Editing a minibinder against a Eubacteriales HPt domain-containing protein

The target, an HPt domain-containing protein from Eubacteriales: MVDFHKLRELGFDSENAKERFLGSEEFYFSCMKIYIRANDIAKLTELCRACDWENALECVHTMKGSTGNLALYGLYSHYSAMTDLFRSGEPLKAASLLPEAQEMEEKMRSAAGFYSAPEDV

The starting minibinder, 72 residues long: RKLILRLKLTKEEIAAMSKEELLKYFESILEQLAPFGDAKALYAFTSYRQEVLEVKKNPTKDVSVEIIAVDN

This is the structural model for those sequences.
Amino acid sequence: MVDFHKLRELGFDSENAKERFLGSEEFYFSCMKIYIRANDIAKLTELCRACDWENALECVHTMKGSTGNLALYGLYSHYSAMTDLFRSGEPLKAASLLPEAQEMEEKMRSAAGFYSAPEDV
Amino acid sequence: RKLILRLKLTKEEIAAMSKEELLKYFESILEQLAPFGDAKALYAFTSYRQEVLEVKKNPTKDVSVEIIAVDN
């Protein structure tokens, strides 16, 4: 069961999402499932640990775009800030934002009910 | 396994489609993308969807052609 209260805590904009997804909750959550299954937060984590800043920037920029398109504006704003820091030559400062991103991604997965068996399907 | 999608609706086609027809069109594309679990493909698809919806509301230009390629 989807916890819309938790999604709104992550900056989910329900009216914007309704417009973008033509009023279809099923369509929206099918897209969110793909985002979650791609698991880009794990890829970003590994790239930052390797100090691979160019690929980390590319990864987080994709995450910024995807979360914006899913009306998840808390995540969008967070990844926008990380993107800007990478582009301004402050990659360690960008990487310092990763723990908060991980917490928000876990909350998103919990709110959407996808954390029990994400890799089997 | 490979997927190549060429996503292009003209502004005339978009204007002729109902909300329900657009939804079915987008769902058909998503069904093809879902098995791949690819974040870049999702971003490209959701950006294309948004451009189509903008053209539906204000048909001043055609959508950009979008090619989504996944090699899994």

The site is mostly helical. The binder's second and third helices cover a hydrophobic strip of the target formed by Leu22, Phe27, Cys31, Ile34 and Tyr35, and make polar contacts with its Glu19, Arg20, Glu58 and Asn69. All structures and binding effects here are computed, not measured. Each candidate is built on the best design so far, the parent, and compared with it.

1. The first candidate changes leucine 23 to arginine, glutamine 50 to glutamate and leucine 53 to threonine. On the target, Leu23 rests against Leu22, Ser24 and Phe27, Gln50 hydrogen-bonds to Arg20, and Leu53 touches Arg20 and Leu22. Predicted affinity comes out behind the parent's. Glu50 forms a salt bridge with Arg20, but Arg23 misses Phe27 and Thr53 makes no lasting contact. The lost hydrophobic packing may outweigh the new charge pair.

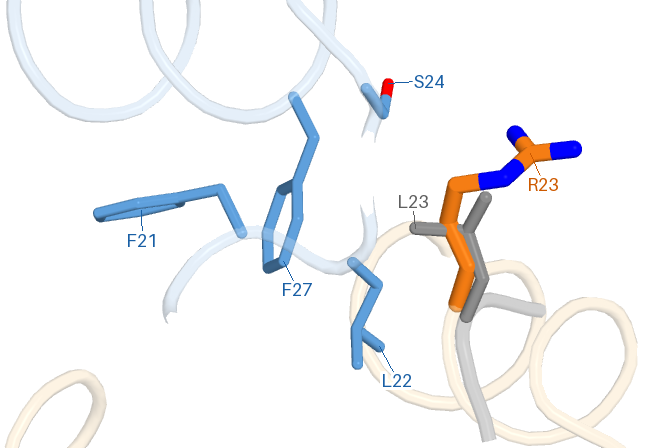
Leucine 23 to arginine, with the old side chain gray, the new one orange, and target Phe21, Leu22, Ser24 and Phe27 blue. In every panel, a dashed line is a polar contact in that particular model; the description keeps to bonds found in a majority of the models.

2. The edits are alanine 39 to asparagine, lysine 40 to valine and threonine 46 to serine. Ala39 only grazes the target, Lys40 pairs with its Glu58, and Thr46 hydrogen-bonds to its Asn69. The predicted strength of binding shrinks sharply. Ser46 keeps its bond and Asn39 finds target Asp40, but the Glu58 salt bridge goes, along with some second-helix packing. Either loss could contribute.

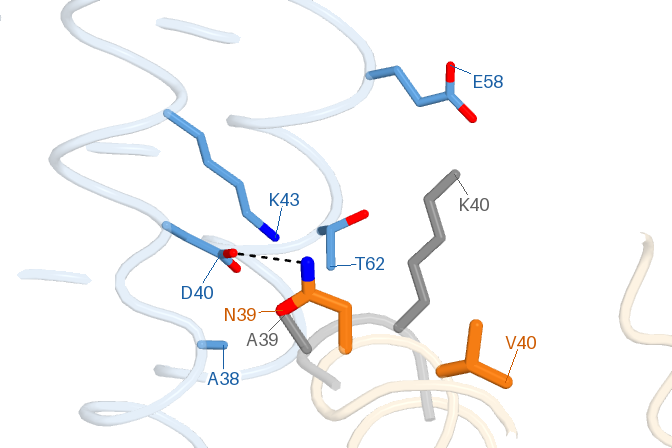
Alanine 39 to asparagine and lysine 40 to valine, near target Asp40, Glu58 and Thr62.

3. Next come serine 47 to histidine, glutamine 50 to glutamate and lysine 57 to threonine. The original residues make polar links to the target's Asn69, Arg20 and Glu19, respectively. The modelled interface is much less stable. The binder has no reliable placement, so there are no new contacts to interpret and no single edit to blame.

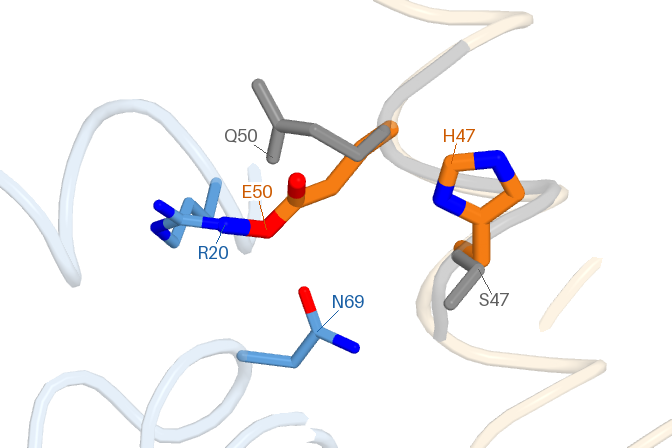
Glutamine 50 to glutamate and serine 47 to histidine, with target Arg20 and Asn69.

4. A single edit takes phenylalanine 45 to valine, at a position that lies against the target's Phe27. By the model's reckoning, this is a far weaker binder than the parent. Val45 has no steady hold on the target, and binder Phe26 and Leu30 each lose a contact too. The ring probably both covers Phe27 and supports its neighbours, which valine is too short to do.

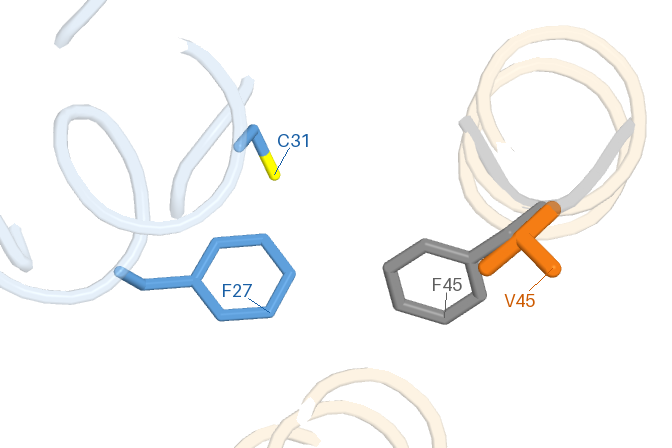
Phenylalanine 45 to valine, beside target Phe27 and Cys31.

5. This candidate combines leucine 22 to isoleucine, lysine 40 to histidine and leucine 53 to phenylalanine. Binder Leu22 brushes the target's own Leu22, Lys40 pairs with Glu58, and Leu53 sits on target Arg20 and Leu22. Predicted affinity falls far behind the parent's. No trustworthy arrangement of the complex emerges, which leaves the cause open.

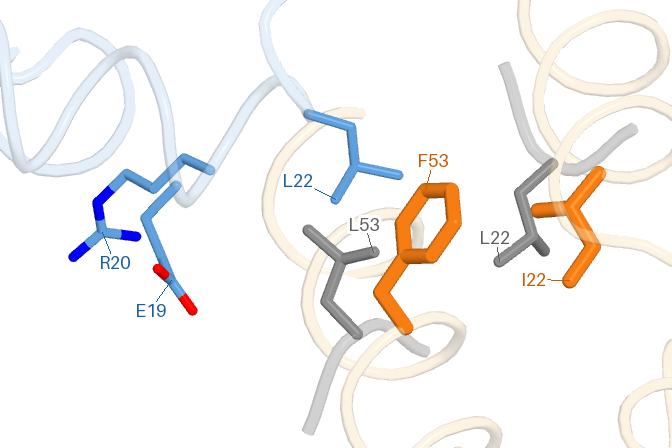
Leucine 53 to phenylalanine and leucine 22 to isoleucine, with target Glu19, Arg20 and Leu22.

6. The edit is alanine 34 to leucine, where the small side chain touches target Ile34. The computed strength of binding stays about the same, and the parent is kept. Leu34 retains Ile34, reaches Ser30 and makes a backbone hydrogen bond to Arg37. There is evidently room here, but the added contacts bring no clear benefit.

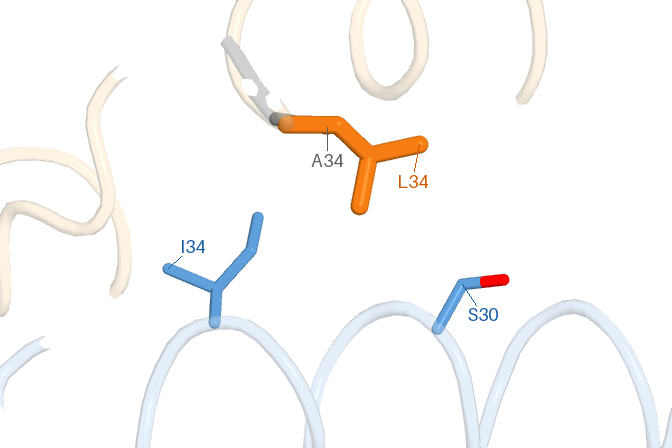
Alanine 34 to leucine, next to target Ser30 and Ile34.

7. Three edits go in together: lysine 19 to arginine, glutamate 27 to glutamine and leucine 30 to valine. On the target, Lys19 touches Leu22, Glu27 skims Ser24 and Phe27, and Leu30 spans Phe27, Ser30, Cys31 and Ile34. The modelled interface is more stable, and this candidate becomes the parent. Arg19 adds a hydrogen bond to the Leu22 backbone, Gln27 settles against Phe27, and Val30 gives up only Ile34. Binder Ala34 also gains a backbone bond to Arg37. Removing a negative charge near target Glu26 may help, but the three effects cannot be separated.

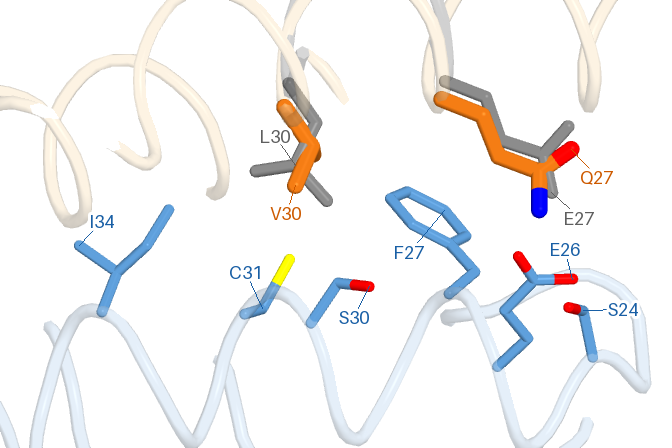
Leucine 30 to valine and glutamate 27 to glutamine, facing target Glu26, Phe27, Ser30, Cys31 and Ile34.

8. Now we change leucine 42 to glutamine. The leucine nestles among the target's Cys31, Ile34 and Tyr35. The model makes this a much weaker binder than the parent, and cannot place it with confidence. An amide is probably costly to bury in so hydrophobic a pocket.

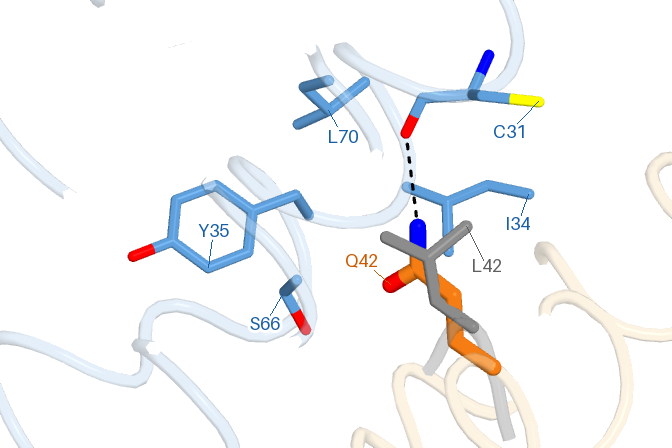
Leucine 42 to glutamine, among target Cys31, Ile34, Tyr35, Ser66 and Leu70.

9. The neighbouring edit is tyrosine 43 to arginine. The ring lies over target Thr62 and Gly65. Set against the parent, predicted affinity comes out behind. Arg43 touches the same two residues, yet the hydrogen bonds from binder Ala34, Ser47 and Gln50 disappear. Glycine leaves a flat patch on a helix, and a broad ring may seat the binder there better than a flexible chain does.

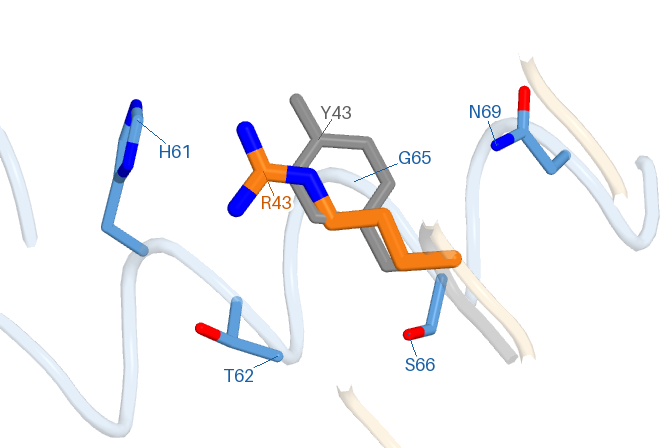
Tyrosine 43 to arginine, over target Thr62, Gly65 and Asn69.

10. At the same position over target Thr62 and Gly65, we take tyrosine 43 to histidine. The expected strength of binding shrinks. His43 keeps Gly65 but not Thr62, and binder Ala34 and Gln50 again lose their hydrogen bonds. A ring alone seems insufficient, so tyrosine's size probably matters too.

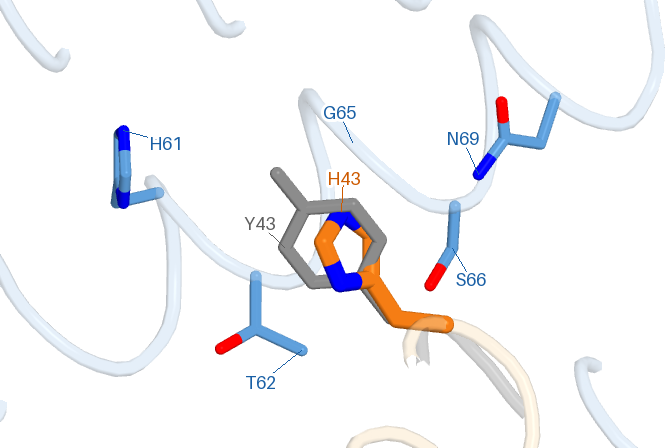
Tyrosine 43 to histidine, over target Thr62, Gly65 and Asn69.

11. This edit, phenylalanine 36 to methionine, concerns a second-helix residue with no persistent target contact. The modelled interface is about as stable as before, and the parent stays. Met36 is likewise out of reach. The salt bridge from binder Lys57 to target Glu19 drops out, which suggests that it contributes little.

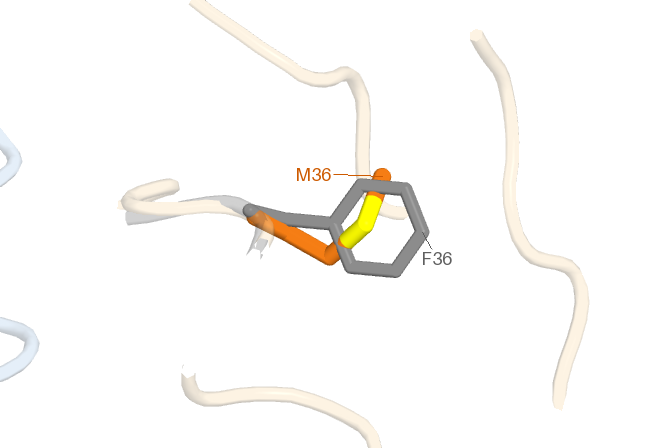
Phenylalanine 36 to methionine, with no target residue close enough to draw.

12. We return to the pocket of target Cys31, Ile34 and Tyr35 with leucine 42 to tyrosine. By the model's reckoning, the variant binds far more weakly. Tyr42 trades Tyr35 for Ser66, while binder Val30 shifts from Phe27 and Cys31 to Ile34. The larger ring appears to fit poorly and to disturb the adjacent helix.

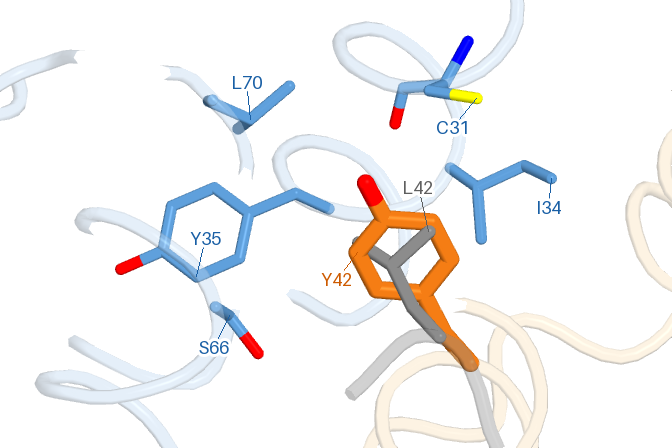
Leucine 42 to tyrosine, among target Cys31, Ile34, Tyr35 and Ser66.

13. The edit is glutamine 50 to arginine, replacing a side chain that leans on and hydrogen-bonds to target Arg20. Predicted affinity trails the parent's. Arg50 bonds to Asn69 instead, and the binder loses its Val30 contact with Cys31 and its Ala34 bond to Arg37. Repulsion between the two arginines plausibly turns the new one away from Arg20.

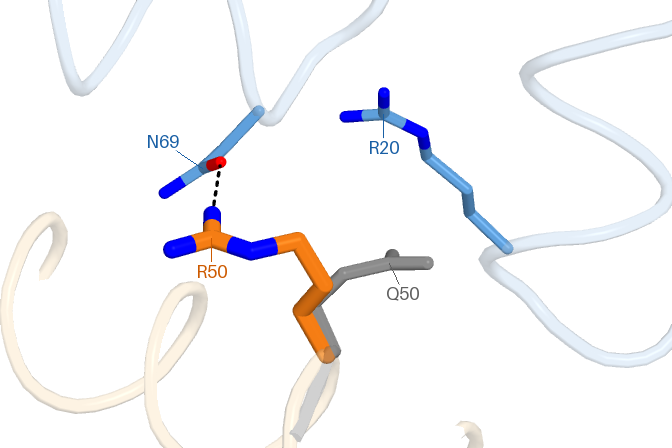
Glutamine 50 to arginine, with target Arg20 and Asn69.

14. Here we combine phenylalanine 26 to tyrosine, leucine 33 to valine and serine 47 to isoleucine. On the target, Phe26 covers Leu22 and Phe27, Leu33 grazes Ile34, and Ser47 hydrogen-bonds to Asn69. The computed strength of binding drops steeply. Tyr26 keeps both partners, but Val33 and Ile47 make no sustained contact, and binder Tyr43 and Arg49 each lose one. Isoleucine cannot replace serine's hydrogen bond, though that is only one possible cause.

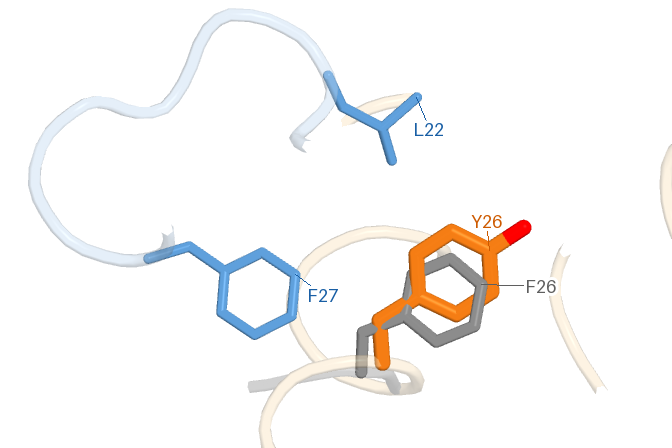
Phenylalanine 26 to tyrosine, against target Leu22 and Phe27.

15. Next is arginine 49 to isoleucine. The arginine hydrogen-bonds to the target's Arg20 backbone and to Asn69, and lies along Arg20, Phe21 and Phe27, close to Arg20's positive charge. The modelled interface is more stable, and this becomes the parent. Ile49 touches only Phe27, but binder Thr46 now meets Phe21 and Ala39 makes a backbone bond to Ser66, while the Lys57 salt bridge lapses. Relieving the repulsion and putting a hydrophobic group beside Phe27 seems worth more than the lost hydrogen bonds.

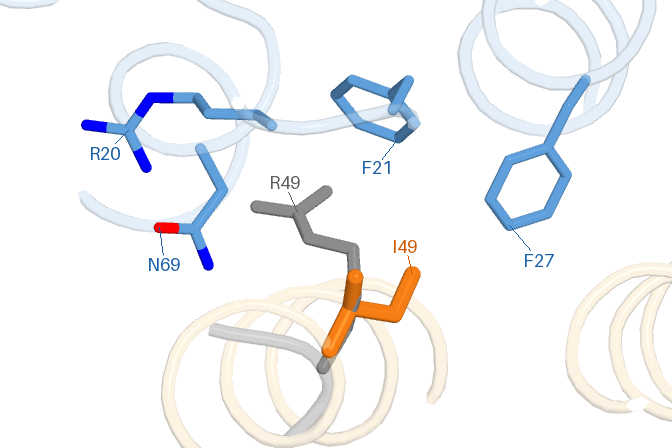
Arginine 49 to isoleucine, among target Arg20, Phe21, Phe27 and Asn69.

16. We change leucine 42 to threonine, again among target Cys31, Ile34 and Tyr35. The model rates this a far weaker binder than the parent. Thr42 falls short of Cys31, and binder Val30 and Ala34 lose their packing on Cys31 and Ile34, respectively. A short, partly polar side chain probably leaves the pocket underfilled.

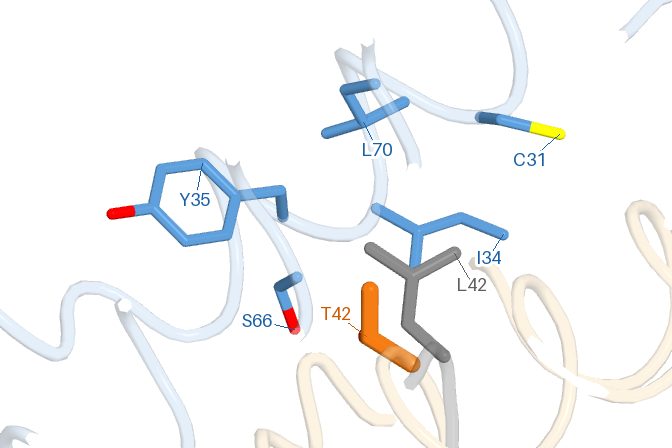
Leucine 42 to threonine, among target Cys31, Ile34 and Tyr35.

17. The edits are leucine 23 to tryptophan, alanine 39 to glutamine and glutamine 50 to threonine. On the target, Leu23 contacts Leu22, Ser24 and Phe27, Ala39 makes its backbone bond to Ser66, and Gln50 holds Arg20. Predicted affinity comes out behind the parent's. Gln39 bonds to Ser66 and reaches Tyr35, Asp40 and Thr62, and Trp23 bonds to Ser24. However, Trp23 leaves Phe27, as does binder Gln27, and Thr50 scarcely reaches Arg20. The additions apparently do not repay those losses.

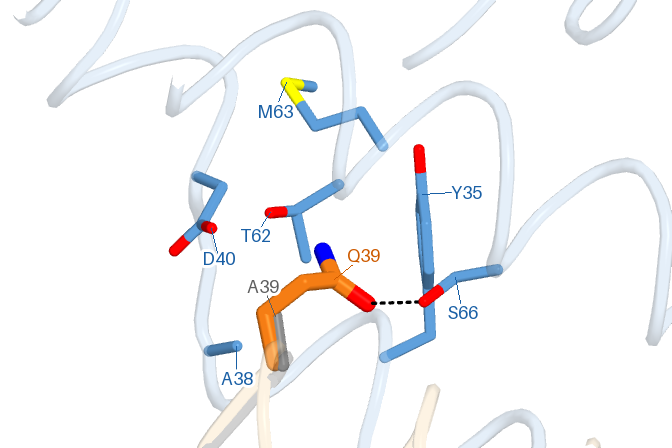
Alanine 39 to glutamine, near target Tyr35, Asp40, Thr62 and Ser66.

18. This candidate carries leucine 33 to methionine, alanine 34 to asparagine and leucine 42 to alanine. Leu33 brushes target Ile34, Ala34 rests on it, and Leu42 sits between it, Cys31 and Tyr35. The predicted strength of binding shrinks greatly. Met33 packs against Ile34 and Asn34 makes a backbone bond to Arg37, but Ala42 retains only Ile34, and binder Phe45 moves from Phe27 to Ile34. Emptying the pocket would fit the other results at position 42, although the accompanying edits may contribute.

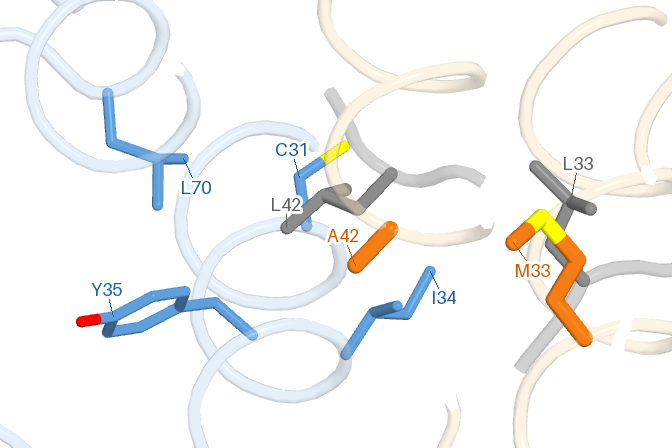
Leucine 42 to alanine and leucine 33 to methionine, near target Cys31, Ile34 and Tyr35.

The best design overall is candidate 15, which carries lysine 19 to arginine, glutamate 27 to glutamine, leucine 30 to valine and arginine 49 to isoleucine. It is predicted to bind far better than the starting design, with a confidently modelled interface.

Its sequence: RKLILRLKLTKEEIAAMSREELLKYFQSIVEQLAPFGDAKALYAFTSYIQEVLEVKKNPTKDVSVEIIAVDN

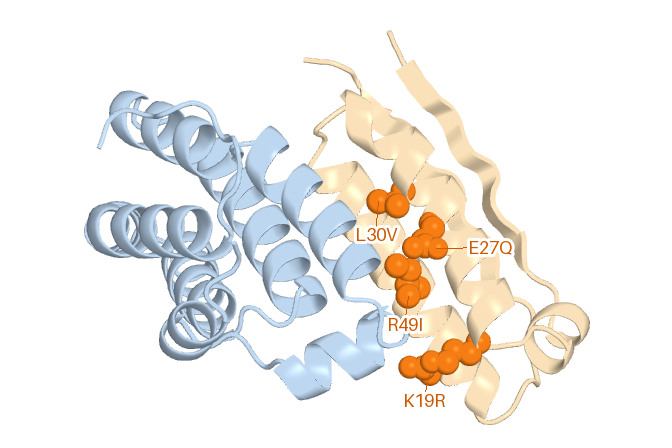
The whole final complex, with the target pale blue, the binder pale orange and the side chains that differ from the start as orange spheres.

For this target, the predictions favor a closely fitted hydrophobic centre. Binder position 42 wants leucine in the pocket of Cys31, Ile34 and Tyr35, since the polar, smaller and bulkier replacements tried all fare much worse. The target's Phe27 is best covered by phenylalanine at 45 and isoleucine at 49, with binder Leu23, Phe26, Gln27 and Val30 around them. Over target Gly65, tyrosine at 43 is preferred to arginine or histidine.

Around that centre, the favored design pairs Gln50 with target Arg20, Thr46 and Ser47 with Asn69, Lys40 with Glu58, and Arg19 with the Leu22 backbone. Of these, only Gln50 is edited on its own, so the others are less certain. Positions 34 and 36 tolerate leucine and methionine, respectively. The predictions argue against arginine at 49 or 50, near the target's Arg20, and against giving up central packing for extra polar contacts at the rim.